Interviewer: What is the target?

Designer: A bacterial protein of the autotransporter adhesin family, possibly just one domain. Our binder is a nanobody. Every structure and outcome here is predicted by a model, with nothing measured.

Interviewer: The target sequence is: MSKYGFDIINGEEVPQLVITENYEIIGKHLGTVHVEKGTLFIKGELSGTLVIYEGASVVINTGGKQSGTVSVYEGATIQIKGKLSGTSTIHSGAEIIIEENAEMTGTTTNNGLIIIRGVFSGATSGNGEFRVEGNGYIKEPIIRDGVYYYV

The starting nanobody is: QVQLVESGGGLVQAGGSLRLSCAASGRTDSLDHIGWFRQAPGKEREFVAAIYQPRRITYYADSVKGRFTISRDNAKNTVYLQMNSLKPEDTAVYYCAATLEWYGGRLRAEQFDYWGQGTQVTVSS

Predicted structure:
């Protein structure tokens, strides 16, 4: 029985994945992944909801991709060497690092810290910090109704 | 127009801390970036740190990240540079600078329209 319940994938109930130690996604994974402890390495493609709890971490390796919804809680981190897209929420005390040659885009609610050594774009909200380092780059914003769109 | 006035420079021992202030006045509501450059004798002016006024976007030179922190006091229209773990190599005249244009990446002196008079920071061994 899944601690967090089930996803419906191709008409079937599939238990949500719970990570409590180092784990690798090498191929394609559909559905919700909860990272409670250790590090999840995304070498392939994760399409779905990714939730990262206090003390846990995720590395999106070069060539890897996360798409869908991401939630990063206090004390949790994501290191992006590949690509992250979709809808992201970074809570206070949480951190995302976009490495050189990596990309993060989509819609982002940032209440934590996003360190940008690669490329960041898309719509943003929240009171968190974006910190540009090295050759990092934020695409030029379009301001619409108080919302910044990095296109 | 915009006037920038630095304060807080001085002499400090290596390993020490210093906080620079940059008070901005005039038409400051149109500024995109306010930040700091420094120039040591015989060297070119180099970027140190900057903050994007409308939001919390911060920029740091690799030589100072982890040691320096830029911040803004919205009520006082003042930008601060907190300099910790100072090294003799940080010895320079520090200039506050500001620009009206957006830059999403590496910041360079040529992009900045307004400059303060500079404040001396000397770090002794």
């Amino acid at each position: 029985m899944s601690k967090y319940g089930f996803d419906i994938i191709n008409g079937e109930e599939v238990p949500q994945l719970v990570i409590t130690e180092n784990y690798e996604i090498i191929g394609k994974h559909l559905g919700t992944v909860h990272v409670e402890k250790g590090t999840l390495f995304i070498k392939g493609e994760l399409s779905g909801t990714l939730v990262i709890y206090e003390g846990a971490s995720v590395v999106i390796n070069t060539g890897g991709k996360q798409s869908g919804t991401v939630s990063v809680y206090e004390g949790a981190t994501i290191q992006i060497k590949g690509k992250l897209s979709g809808t992201s929420t970074i809570h206070s005390g949480a951190e995302i690092i976009i490495e050189e040659n990596a990309e993060m885009t989509g819609t982002t609610t940032n209440n934590g810290l996003i360190i940008i050594r690669g490329v960041f774009s898309g719509a943003t909200s929240g009171n968190g910090e974006f910190r540009v380092e090295g050759n990092g780059y934020i695409k030029e914003p379009i301001i619409r109704d108080g919302v910044y769109y990095y296109v | 127009q915009v006037q920038l006035v630095e304060s807080g420079g001085g002499l400090v021992q290596a390993g020490g801390s210093l906080r620079l202030s940059c008070a901005a006045s005039g038409r400051t509501d149109s500024l995109d970036h306010i930040g700091w450059f420094r120039q040591a004798p015989g060297k070119e002016r180099e970027f140190v740190a900057a903050i994007y006024q409308p939001r919390r976007i911060t920029y740091y030179a690799d030589s100072v990240k982890g040691r320096f922190t830029i911040s803004r006091d919205n009520a006082k229209n003042t930008v601060y540079l907190q300099m910790n773990s100072l090294k003799p190599e940080d010895t320079a005249v520090y200039y506050c600078a500001a620009t009206l244009e957006w830059y999403g990446g590496r910041l360079r002196a040529e992009q900045f329209d307004y400059w303060g008079q500079g404040t001396q920071v000397t770090v002794s061994s």

Where is the site?

Designer: Mainly along target residues 124 to 141, a run of strands and loops, plus Y148 and Y150. Numbering is sequential along each chain, without an antibody scheme.

Interviewer: The first design is R56→H + Y103→H. What happens?

Designer: In CDR2, R56 forms a salt bridge with target E129 and pairs its backbone with F130. Y103, in CDR3, has no stable contact. The result is superior by the score and becomes the working design. H56 gives up the salt bridge, keeps the backbone bond and lies against target G128 and E129, where a compact ring may fit well. H103 stays clear of the target. This design cannot separate the two effects.

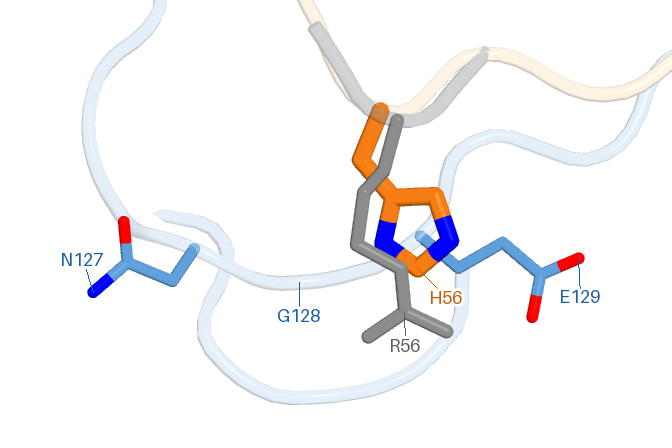
R56→H near target N127, G128 and E129, with the old side chain gray, the new one orange and target residues blue. Here and below, any dashes link polar atoms that lie close in one sampled model; only those that persist from model to model count as bonds in the text.

Interviewer: What about Y59→K + G104→V?

Designer: Y59 rests on target V132, and G104 makes a backbone hydrogen bond with target I138. By the score, this is far inferior, and the model cannot place the binder reliably. Lysine may suit a greasy valine poorly, or the branched V104 may crowd the backbone pairing.

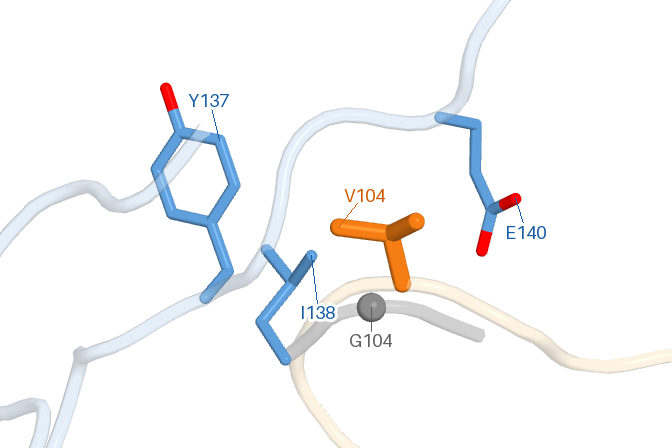
G104→V beside target Y137, I138 and E140.

Interviewer: And T58→E + G104→F?

Designer: T58 hydrogen-bonds to target E129 and pairs its backbone with F130 and V132, while G104 pairs with I138. The design is far inferior, with no dependable binding position. E58 could be repelled by the target's glutamate, and F104 adds bulk where there was no side chain.

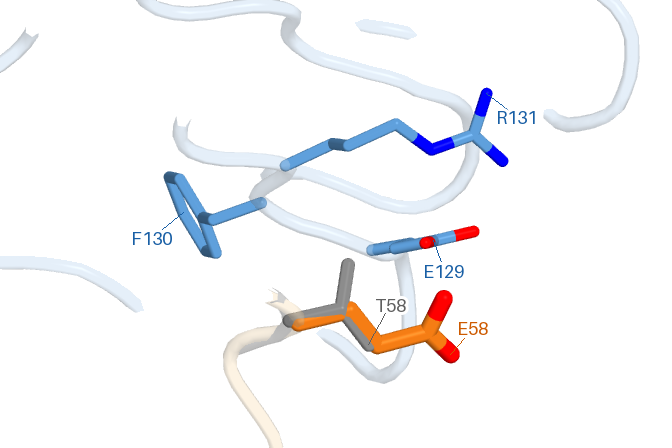
T58→E, laid onto the earlier design's pose, with target E129, F130 and R131.

Interviewer: How does G104→Y + R106→L fare?

Designer: Besides G104's bond to target I138, this involves R106, which hydrogen-bonds to target N135. The score puts it far below the working design. Y104 lies against target Y137 and K139 without the backbone bond, and L106 only grazes G134 and N135. The new packing apparently cannot replace the lost hydrogen bonds.

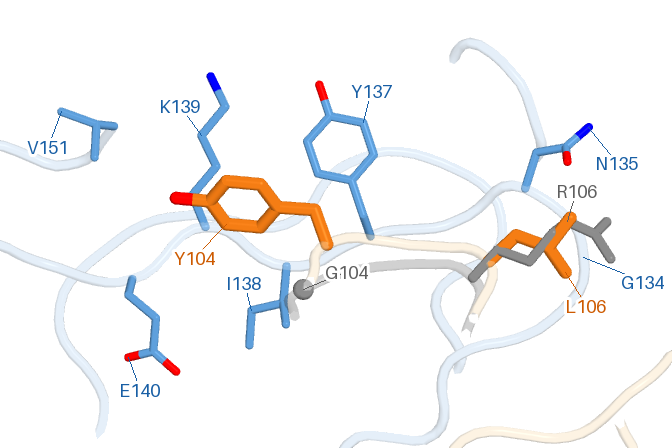
G104→Y + R106→L with target G134, N135, Y137, I138, K139, E140 and V151.

Interviewer: What does T99→S do?

Designer: T99, in CDR3, has no lasting contact with the target. The swap is superior by the score, so it carries forward. S99 makes no contact either, but binder P54 now meets target Y148. Removing a methyl group may let the loops settle differently, though the contacts don't establish that.

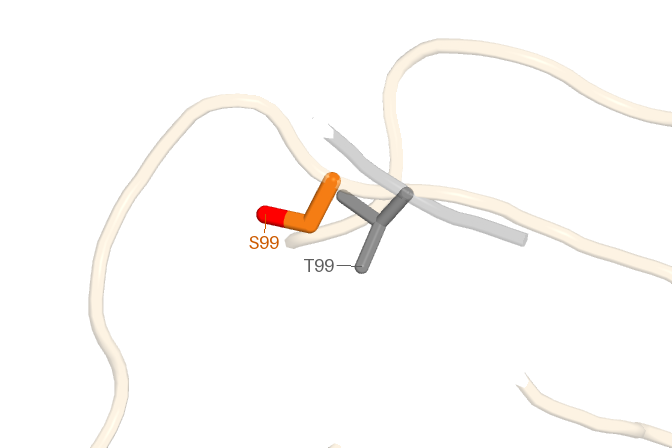
T99→S, with no target residue near enough to draw.

Interviewer: Suppose we go back, with H56→R?

Designer: H56 sits against target G128 and E129 and bonds to the F130 backbone. The reversal comes out inferior. Arginine restores the E129 salt bridge, and binder T58 adds a bond to F130, but the G128 contact disappears. This single swap suggests that histidine's fit is worth more here than the charge pair.

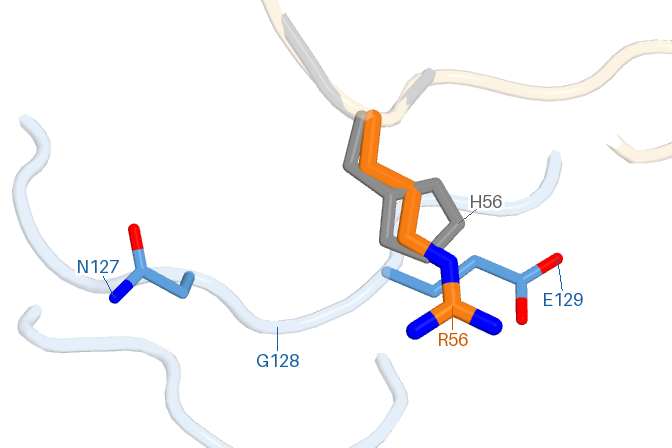
H56→R near target N127, G128 and E129.

Interviewer: Then W102→Y?

Designer: W102, in CDR3, spreads across target I138, K139, E140, P141 and Y150. Tyrosine is far inferior by the score. It keeps E140 and P141 and hydrogen-bonds to the backbones of I138 and K139, while binder D62 gains a bond to target G134. But the packing on I138, K139 and Y150 goes, so this patch probably needs tryptophan's broad ring more than polar bonds.

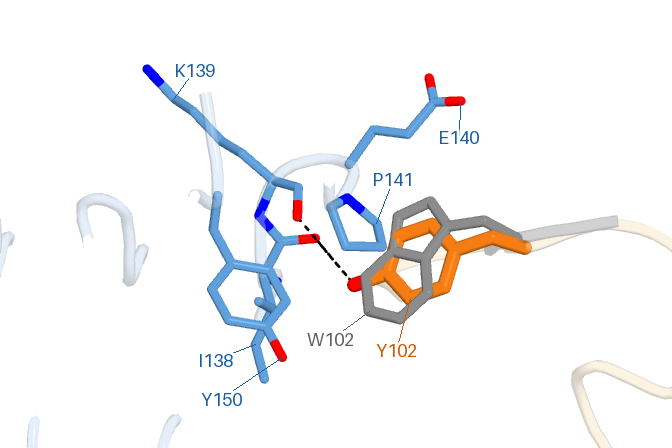
W102→Y among target I138, K139, E140, P141 and Y150.

Interviewer: What comes of A109→P?

Designer: A109 is a CDR3 residue with no regular target contact. The score is essentially level, and the working design stays. Proline also remains off the interface, where the loop seems to tolerate its rigidity.

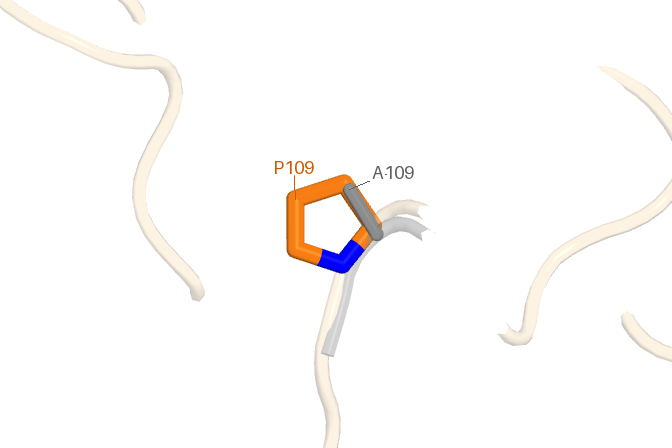
A109→P, with no target residue within drawing range.

Interviewer: And Q53→L + H56→K?

Designer: Q53, in CDR2, makes no stable contact, while H56 touches target G128, E129 and F130. The pair roughly ties with the working design and is not kept. L53 stays off the target. K56 keeps E129 and the F130 backbone bond but loses G128, and binder T58 gains a bond to F130. Lysine may be tolerated, or the swaps may offset each other.

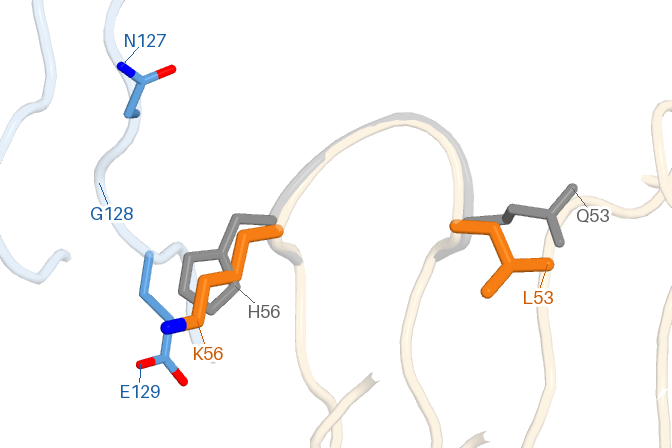
H56→K + Q53→L, with target N127, G128 and E129.

Interviewer: How about G104→A + R106→W?

Designer: G104 pairs with target I138, and R106 now hydrogen-bonds to both N135 and the G134 backbone. This design is far inferior by the score. A104 touches target Y137 but loses the I138 bond, and W106 merely brushes G134. Even a methyl group may be too much at 104, although tryptophan could share the blame.

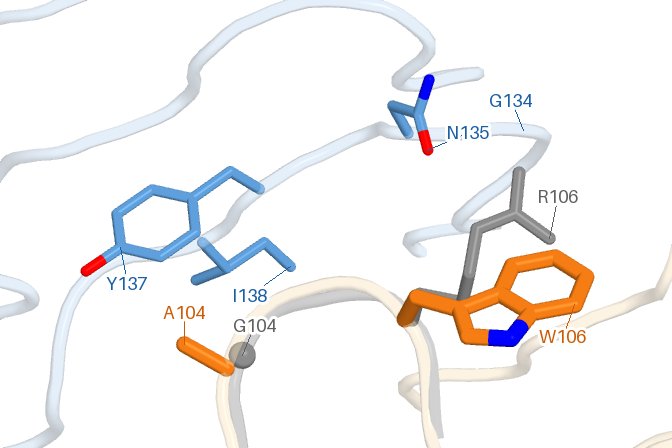
G104→A + R106→W beside target G134, N135, Y137 and I138.

Interviewer: What happens with H56→Y + T58→P?

Designer: Both old residues pair their backbones with target F130, and T58 also bonds to E129 and V132. The score is far inferior, and no trustworthy complex emerges. Proline has no backbone NH to donate, so it plausibly breaks this strand pairing. Tyrosine's part is unknown.

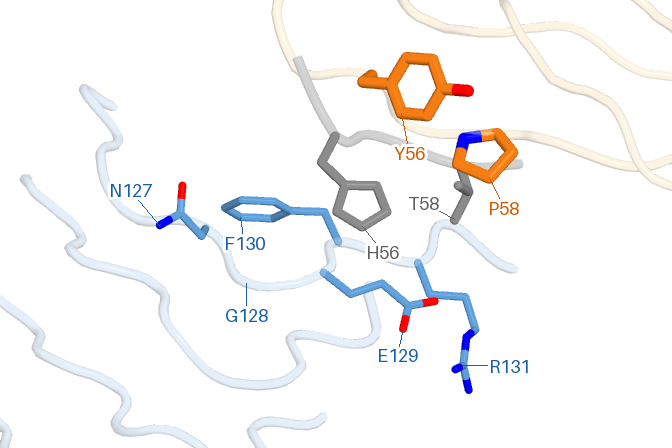
H56→Y + T58→P along target N127, G128, E129, F130 and R131.

Interviewer: And Q53→L + R106→P?

Designer: Q53 is off the target, and R106 bonds to target G134 and N135. The combination is superior by the score and takes over as the working design. P106 nestles against N135, while L53 makes no stable contact. Binder D62 picks up a bond to the G134 backbone, and P54 leaves target Y148. Proline may steady CDR3, but neither swap appears alone, so the credit stays with the pair.

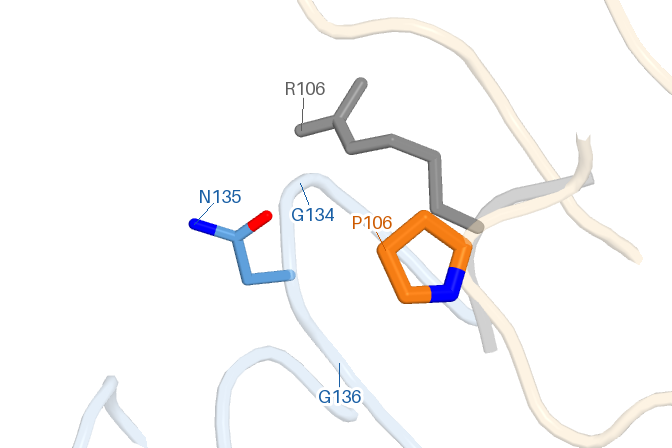
R106→P next to target G134, N135 and G136.

Interviewer: What about I57→M?

Designer: I57, in CDR2, tucks against target F130, I138 and Y150. Methionine proves far inferior, leaving the binder's placement uncertain. Both are hydrophobic, so shape probably matters: branched isoleucine favors a strand and may fill this spot better than a long, flexible chain.

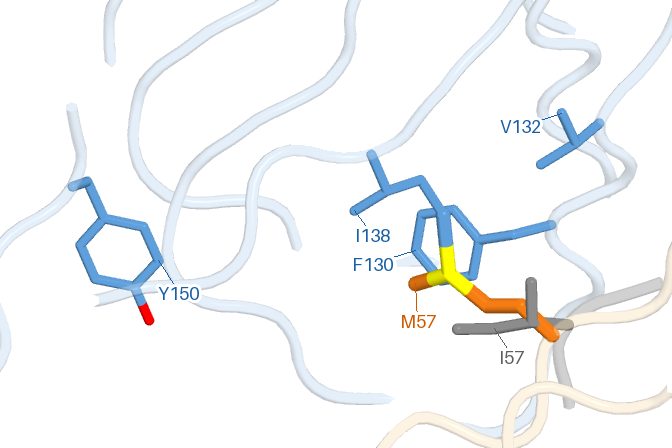
I57→M among target F130, V132, I138 and Y150.

Interviewer: How does R55→L + G104→H do?

Designer: R55, in CDR2, hydrogen-bonds to target T124 and lies on Y148, while G104 pairs with I138. By the score, the design is far inferior. The binder shifts, with L55 meeting target I142, R144 and Y149, and H104 bonding to E140. Binder Y52 and P54 find new contacts, but I57 loses target Y150, and W102 loses I138 and K139. Either swap could be dislodging that hydrophobic packing.

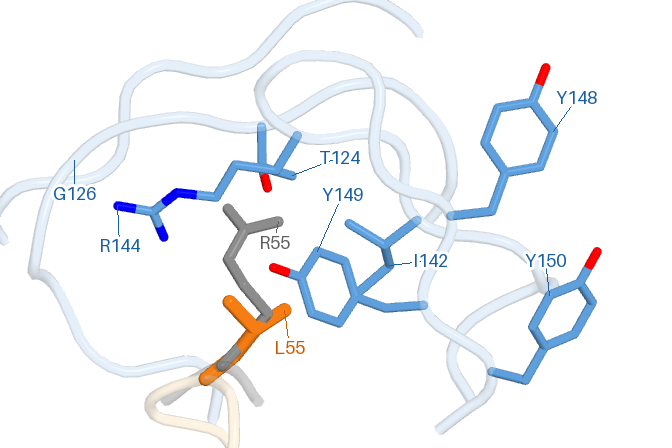
R55→L with target T124, G126, I142, R144, Y148, Y149 and Y150.

Interviewer: And R55→N?

Designer: This changes only the arginine that touches target T124 and Y148. The outcome is far inferior by the score, with no reliable binding position. Asparagine can hydrogen-bond but is probably too short to reach both partners.

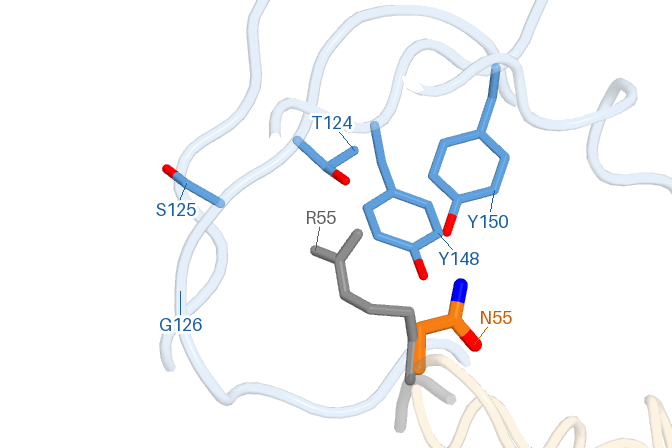
R55→N, laid onto the earlier design's pose, near target T124, S125, G126, Y148 and Y150.

Interviewer: Which design is best overall?

Designer: The one carrying Q53→L + R56→H + T99→S + Y103→H + R106→P. It is far superior to the start by the score, with a confidently predicted interface.

Its sequence is: QVQLVESGGGLVQAGGSLRLSCAASGRTDSLDHIGWFRQAPGKEREFVAAIYLPRHITYYADSVKGRFTISRDNAKNTVYLQMNSLKPEDTAVYYCAASLEWHGGPLRAEQFDYWGQGTQVTVSS

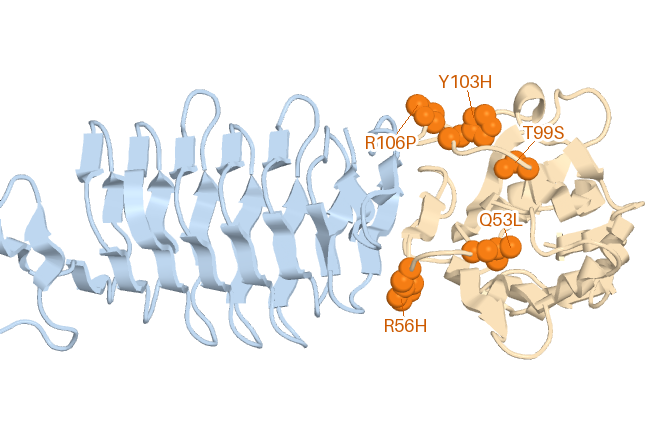
The final complex, with the target pale blue, the binder pale orange and side chains that differ from the start as orange spheres.

Interviewer: So what does this target want from a binder?

Designer: The predictions favor backbone pairing with target F130 and V132 through binder H56, T58 and Y60, with Y59 resting on V132 and K65 forming a salt bridge to E133. They favor branched I57 and broad W102 over the patch around target I138 and Y150, and long R55 reaching T124 and Y148. Histidine is preferred to arginine at binder position 56, and proline can sit at 106 against target N135.

Glycine looks safest at 104, bonded to target I138. Every design replacing it is far inferior, though each carries a second swap. Similar paired evidence argues against proline or glutamate at 58 and lysine at 59. Single swaps argue against methionine at 57, tyrosine at 102 and asparagine at 55, even where the chemistry looks close.